# Reading a minibinder's interface with an E3 ubiquitin ligase

The surface this binder covers combines target loops, an exposed stretch of strand and one face of a helix, mixing aromatic patches with polar and charged groups. The target is an E3 ubiquitin-protein ligase from Percomorphaceae fishes, possibly just one domain of it.

Target sequence: VKDTSSLCKKTLRCLHSFCSGCIDSFFKLKPACPICNTYHGVYTGTQPAGTMTVTRTRQHLPGYKFPPGIQGPEHPNPGMRYSSTCRTAYLPACEEGEKVLRLLSKAFNRRLIFTIGRSATTGLNNVITWNDIHHKTSMGGGPQCFGYPDPAYLFRVQEELRLKGVTEDE

Starting 72-residue binder: ETFEFFIDFWPDENGRPDRLTLYLRRTRGGRSTLYRLNHPFPDANVSPALIERVIRRFRRIFRRFRRFLRRQ

Modelled complex:
């Protein structure tokens, strides 16, 4: 709710203007313009502590490992445990695939690839889940099997990353 | 100018498709714009029949949206 007793405005570098209190509160959640999504700070997520590795074969295989742990203040249920998780994905060994790999590494370091939440299928709470950035976890079977071929997948995943503020220009 | 329709699937923890996201890509003069045509998906499990209904529904929306963009 906008505070009608305040007439202060802030104009962002993208030239959009907002109530000062409103935009300050929004930036605590996401440092981006609510209208155009231009970032005015680095967006970080709530991914638990873990490691990212890349196995290079005929393709690039980013791998993510998370030991079990205890949720912190940024997680839904601080103090509650979560189990370990290990995921592997596939990217083609081409120029566009290399770009996506660099972006995924950047996103991982900003804690954006995974989060802790509730499984949509089982209803289990306190599980490590993908955080709105699509990965191909199969080499084949098409999109319904999370695999290839999938025309424009590399383009789409770059757009998902951009919406979270992850681009090569940063 | 070209228009392309894509479906992305989200896995559950067991690797089964759980939800889907629909995209439209407009390519014009070598530039591409991606529009998300989100589907409010009620089921935890995606069946082939549901996929076909969603595709038919969104092909109608896609044609209308394509006409709108061409007038711009």
């Amino acid at each position: 709710v906008k505070d009608t007793s305040s007439l202060c405005k802030k104009t962002l570098r993208c030239l959009h203007s907002f109530c000062s209190g409103c935009i300050d509160s929004f930036f605590k959640l996401k440092p981006a313009c609510p209208i155009c999504n231009t970032y005015h700070g680095v967006y970080t997520g709530t991914q638990p502590a873990g490691t990212m590795t890349v196995t290079r074969t005929r393709q690039h295989l980013p791998g993510y490992k998370f030991p079990p742990g205890i949720q912190g203040p940024e997680h839904p249920n601080p103090g509650m445990r979560y189990s370990s998780t290990c995921r592997t994905a596939y990217l083609p060994a081409c120029e566009e695939g290399e770009k996506v790999l660099r972006l995924l590494s950047k996103a991982f370091n900003r804690r954006l690839i995974f989060t802790i939440g509730r499984s949509a299928t089982t209803g289990l709470n306190n599980v490590i889940t993908w955080n709105d950035i699509h990965h191909k976890t199969s080499m084949g079977g098409g999109p319904q099997c999370f695999g290839y071929p999938d025309p424009a997948y590399l383009f789409r995943v770059q757009e998902e990353l951009r919406l979270k503020g992850v681009t090569e220009d940063e | 100018e070209t228009f392309e329709f894509f479906i992305d699937f989200w896995p559950d923890e067991n690797g089964r498709p759980d939800r889907l996201t629909l995209y439209l890509r407009r390519t014009r003069g070598g530039r591409s714009t991606l529009y998300r045509l989100n589907h409010p998906f009620p089921d935890a499990n995606v069946s082939p029949a549901l996929i076909e209904r969603v595709i038919r529904r969104f092909r109608r929306i896609f044609r209308r949206f394509r006409r709108f963009l061409r007038r711009q």

All structures and changes in binding here come from computation, not measurement. Each mutant carries two replacements in the binder and is compared with the parent sequence, the best design up to that point.

## 1. Positions 13 and 34

How do E to D at position 13 and L to Y at position 34 affect recognition of the target?

Prediction: Recognition suffers greatly. In the parent, loop residue E13 hydrogen-bonds to target S119 and T122, while strand residue L34 rests against target F155, R156 and E159. Aspartate shortens the reach and tyrosine adds bulk, but the mutant has no reliable placement to show which matters.

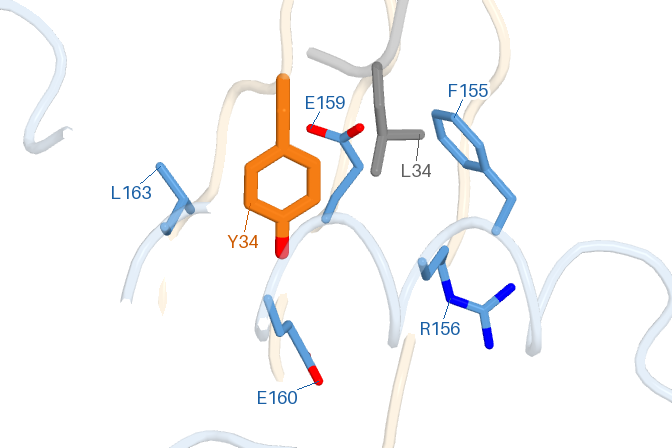
L to Y at position 34 beside target F155, R156 and E159, with the old side chain gray, the new one orange and the target blue. Here and below, any dashes link polar atoms that lie close in one sampled model; the discussion ignores those that don't recur across predictions.

## 2. Positions 8 and 13

Does D to K at position 8, with E to D at position 13, make a stronger binder?

Prediction: No, a far weaker one, with no dependable pose. Binder D8, on the first strand, forms a salt bridge with target R156, which lysine would probably repel. The shortened side chain at 13 may also contribute.

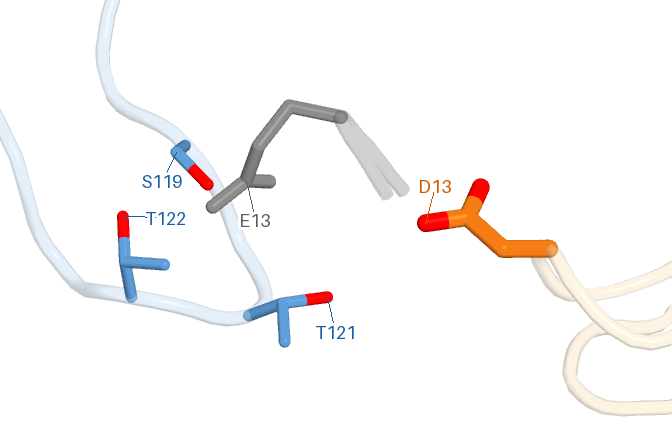
E to D at position 13, overlaid on the earlier design's pose, with target S119, T121 and T122.

## 3. Positions 13 and 18

Do E to R at position 13 and D to N at position 18 damage the interface?

Prediction: Yes, binding likely suffers badly, and the pose becomes uncertain. Binder D18 only grazes target A120 and T121, so suspicion falls on arginine, which cannot accept the hydroxyl hydrogen bonds that glutamate can.

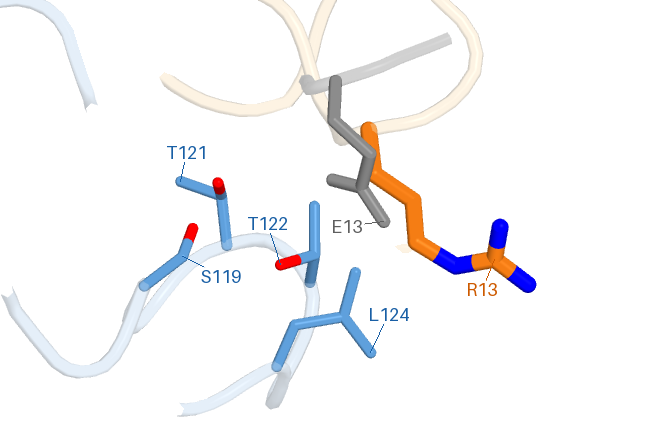
E to R at position 13 with target S119, T122 and L124.

## 4. Positions 9 and 12

What happens to recognition with F to H at position 9 and D to N at position 12?

Prediction: It falls sharply, leaving no trustworthy pose. Binder F9 lies against target P143, Q144 and F146, a patch that may suit polar histidine less well. Loop residue D12 hydrogen-bonds to target T121, a bond asparagine might weaken.

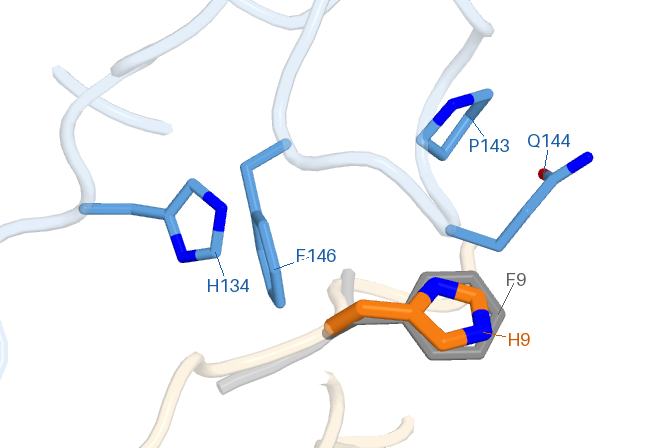
F to H at position 9 with target H134, P143, Q144 and F146.

## 5. Positions 17 and 23

Is the mutant with P to H at position 17 and Y to E at position 23 a stronger binder?

Prediction: No, it is much weaker and cannot be placed confidently. Binder P17 touches target F146, and Y23 leans on target R156 while hydrogen-bonding to E160. Glutamate would remove that ring and put like charges together.

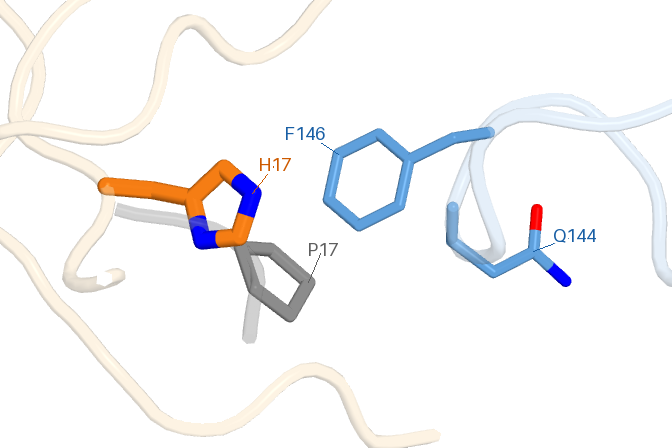
P to H at position 17, overlaid on the earlier design's pose, with target Q144 and F146.

## 6. Positions 18 and 36

Do D to E at position 18 and R to S at position 36 harm the interface?

Prediction: No, binding likely benefits greatly. The longer E18, on the second strand, now settles against target A120, while S36 gives up a marginal contact with target L163. Binder D8 gains a salt bridge to target K136 and escapes the nearby charge of E160, and binder Y23 gains a hydrogen bond to target H134. These shifts suggest a better seating overall, and both replacements carry forward.

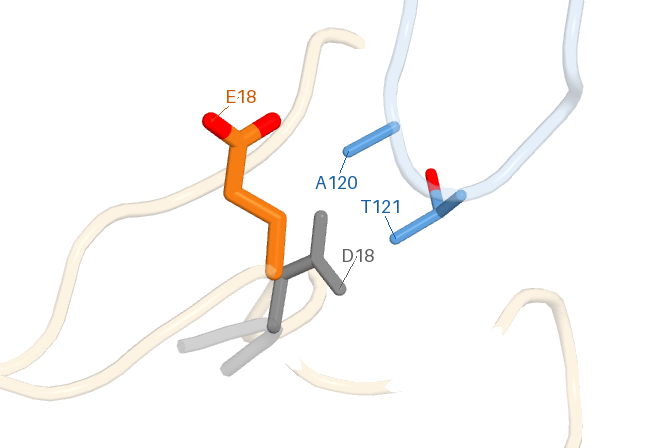
D to E at position 18 with target A120 and T121.

## 7. Positions 19 and 23

How is recognition affected by R to F at position 19 and Y to R at position 23?

Prediction: It suffers heavily, and no clear pose emerges. Phenylalanine cannot keep binder R19's salt bridge to target D132. At 23, arginine would bring positive charge beside target R156, where tyrosine packs and bonds to H134 and E160.

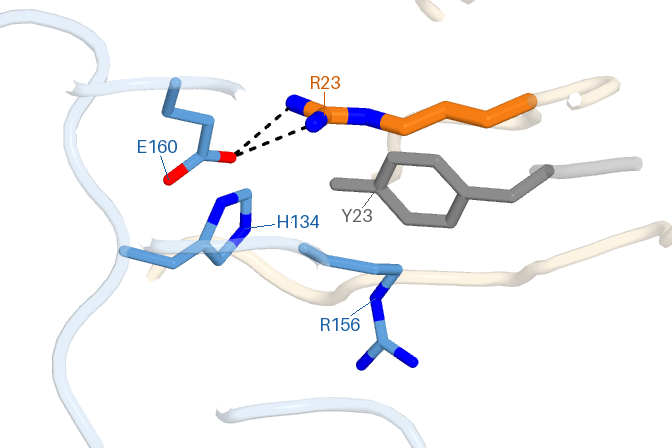
Y to R at position 23 with target H134, R156 and E160.

## 8. Positions 10 and 13

Do W to N at position 10 and E to T at position 13 strengthen binding?

Prediction: No, they weaken it greatly, leaving the placement unresolved. Binder W10 covers target D132, I133 and H134. Asparagine offers less surface, and threonine at 13 is probably too short to reach target S119 and T122. Their effects cannot be separated.

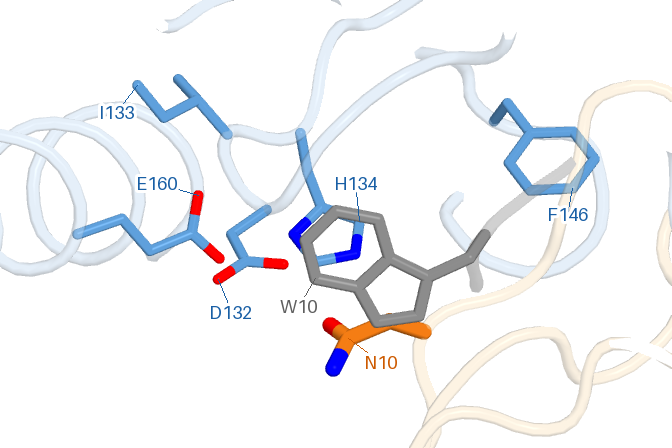
W to N at position 10 with target D132, I133 and H134.

## 9. Positions 5 and 43

Is the interface damaged by F to Y at position 5 and D to G at position 43?

Prediction: No, binding likely benefits. Position 5 makes no lasting target contact either way. G43 gains a backbone-to-backbone hydrogen bond with target T121, and binder A44 packs there too, although E13 loses its bond to target T122. Glycine's flexibility may let this loop approach. Both replacements enter the parent sequence.

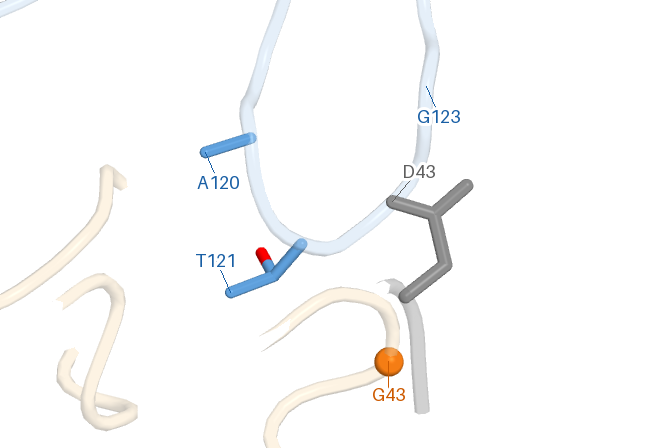
D to G at position 43 with target A120, T121 and G123.

## 10. Positions 10 and 23

What do W to S at position 10 and Y to S at position 23 do to recognition?

Prediction: Recognition drops steeply, with no credible pose. Two binder rings disappear together, one covering target D132 to H134 and the other contacting target R156 and E160. Serine probably cannot span the gap at 23.

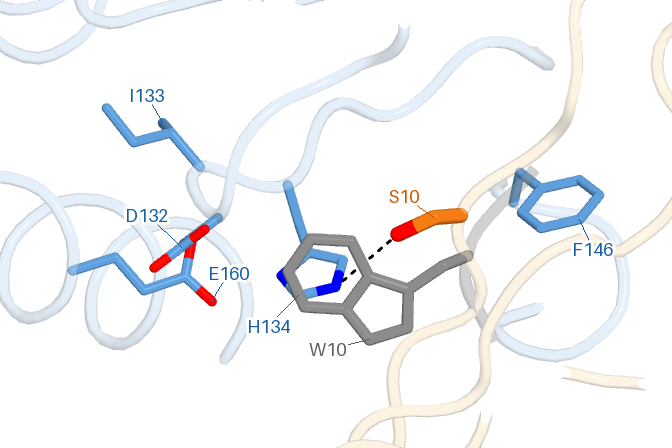
W to S at position 10 with target D132, I133 and H134.

## 11. Positions 13 and 43

Does E to Q at position 13, with G to Q at position 43, give tighter binding?

Prediction: No, far weaker binding. Q13 loses the hydrogen bond to target S119 and merely brushes R87, T122 and L124. Q43 loses the backbone bond to target T121, and binder A44's packing goes too. Since glutamine matches glutamate's length, charge may matter at 13.

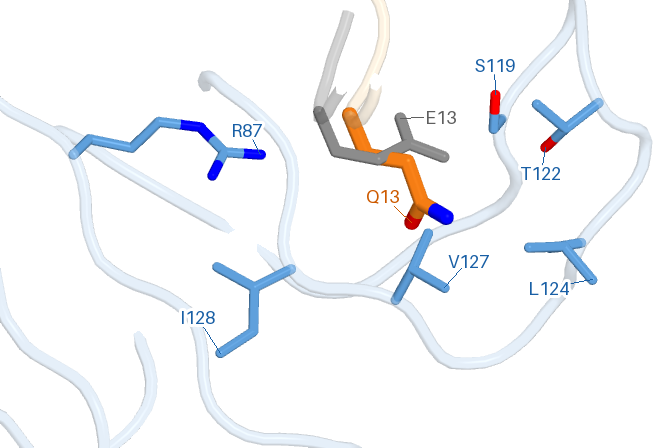
E to Q at position 13 with target R87, S119, T122 and L124.

## 12. Positions 8 and 18

Do D to Q at position 8 and E to Q at position 18 hurt the interface?

Prediction: Yes, binding likely suffers severely, and the pose is unreliable. Binder E18 packs against target A120, which glutamine could plausibly do too. The likelier cost is at 8, where a neutral amide cannot form salt bridges with target K136 and R156.

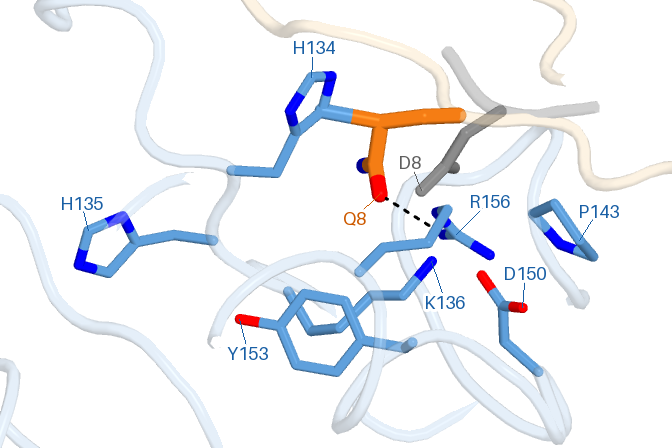
D to Q at position 8 with target H134, K136, D150 and R156.

## 13. Positions 17 and 44

How does recognition respond to P to W at position 17 and A to D at position 44?

Prediction: It looks essentially the same. W17 keeps the contact with target F146 and adds packing and a hydrogen bond to the backbone at Q144, while D44 loses alanine's contact with target T121. Gain and loss may cancel, and the parent sequence stays.

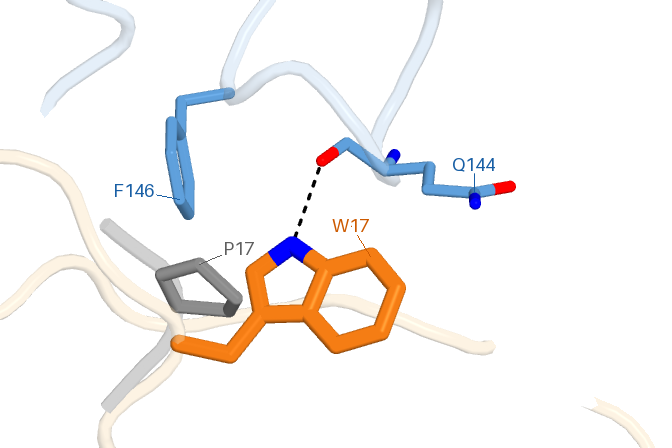
P to W at position 17 with target Q144 and F146.

## 14. Positions 6 and 44

Is binding stronger with F to V at position 6 and A to I at position 44?

Prediction: No, it is much weaker, without a settled pose. Binder F6 reaches from the first strand to A152 and R156 on the target helix. Valine may fall short, while isoleucine at 44 may crowd target T121.

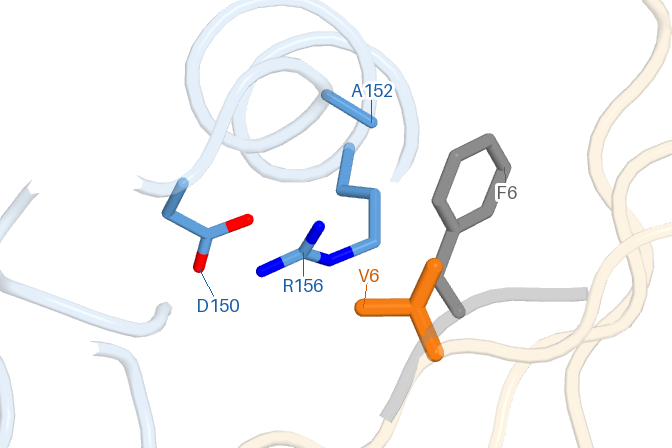
F to V at position 6 with target D150, A152 and R156.

## 15. Positions 10 and 40

Do W to T at position 10 and P to R at position 40 impair the interface?

Prediction: No, binding likely improves. T10 trades tryptophan's broad coverage for packing on target W130 and a hydrogen bond to H134. R40, on the third strand, bonds to the backbone of target R118, where proline made no steady contact. Binder E13, R19 and T21 gain hydrogen bonds to target T122, the N131 backbone and H134 respectively, while E18 leaves target A120 and G43 and A44 let go of T121.

Both replacements are kept. Position 10 evidently needs no large ring here, so the earlier losses with asparagine and serine may owe much to their accompanying replacements.

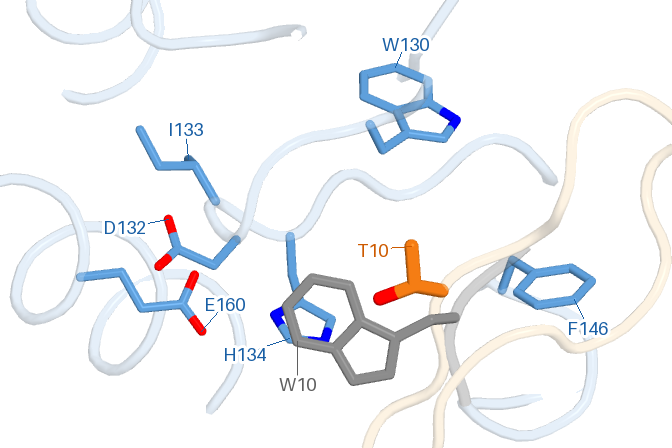
W to T at position 10 with target W130, D132 and H134.

## 16. Positions 12 and 15

What is the effect on recognition of D to F at position 12 and G to N at position 15?

Prediction: Recognition suffers greatly. F12 packs against target S119, T121 and T122, but the hydrogen bond to T121 disappears, as do both of binder E13's. Position 15 still just skims target F146. New contacts from binder I7 and A44 do not compensate, suggesting that this hydroxyl-rich loop prefers polar partners.

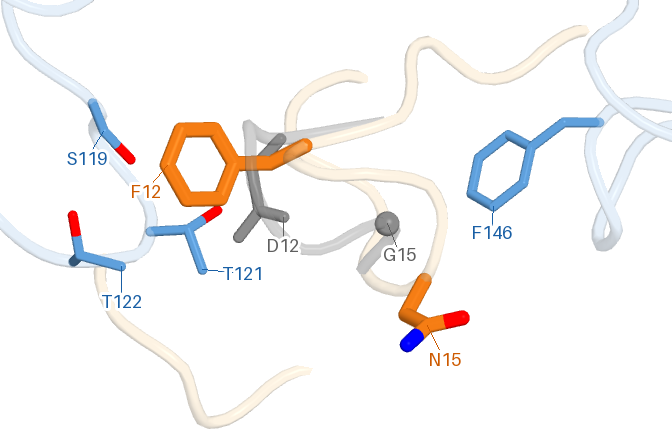
D to F at position 12 and G to N at position 15, with target S119, T121, T122 and F146.

## 17. Positions 13 and 34

Do E to N at position 13 and L to F at position 34 make a stronger binder?

Prediction: No, a weaker one. N13 bonds to target R87 instead of S119 and T122. F34 keeps target F155 and E159 but loses R156. Binder T21 and S32 also lose contacts, and D8 again approaches target E160, suggesting a less favorable seating.

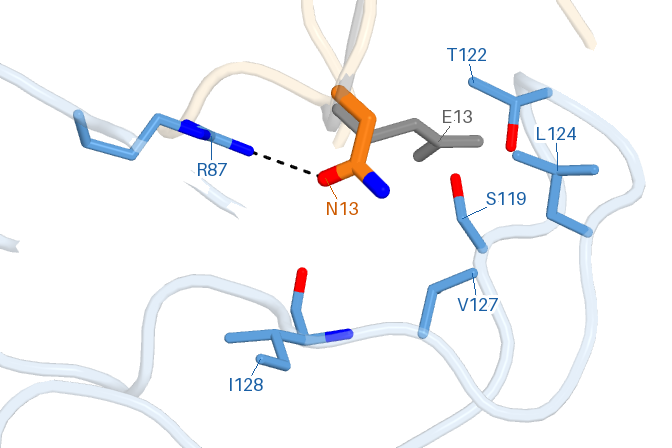
E to N at position 13 with target R87, S119 and T122.

## What the target wants

Mutant 15 is the best design, with a confidently modelled interface and far better predicted binding than the start. It carries Y5, T10, E18, S36, R40 and G43.

Final sequence: ETFEYFIDFTPDENGRPERLTLYLRRTRGGRSTLYSLNHRFPGANVSPALIERVIRRFRRIFRRFRRFLRRQ

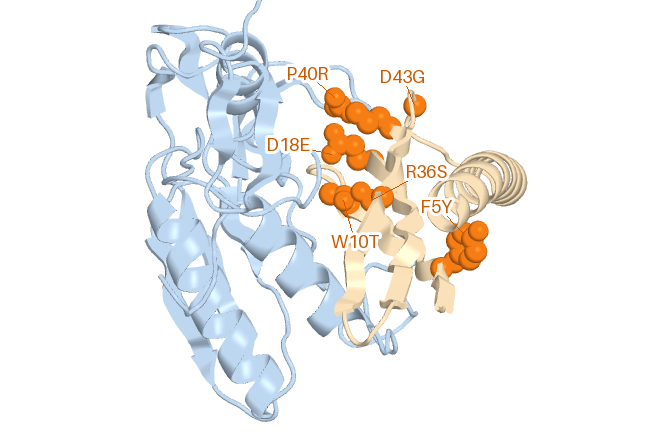
The final complex, with the target pale blue, the binder pale orange and side chains that differ from the start as orange spheres.

Because replacements come in pairs, each position's preference is an inference. The predictions favor acidic binder residues in two places: D8 between target K136 and R156, and D12 and E13 at the loop bearing target S119, T121 and T122. They favor F6, Y23 and L34 against the target helix, F9 against target P143 and F146, and hydroxyls at 10, 21 and 23 around target H134. The best design also has R19 and R40 bonding to the target backbone, and position 17 appears able to take tryptophan.

The predictions argue against neutralizing or reversing the charge at 8, replacing the rings at 6, 9 or 23, enlarging L34, or burying the hydroxyl-rich loop under a hydrophobic side chain. Every mutant that replaces E13 is predicted to bind less well.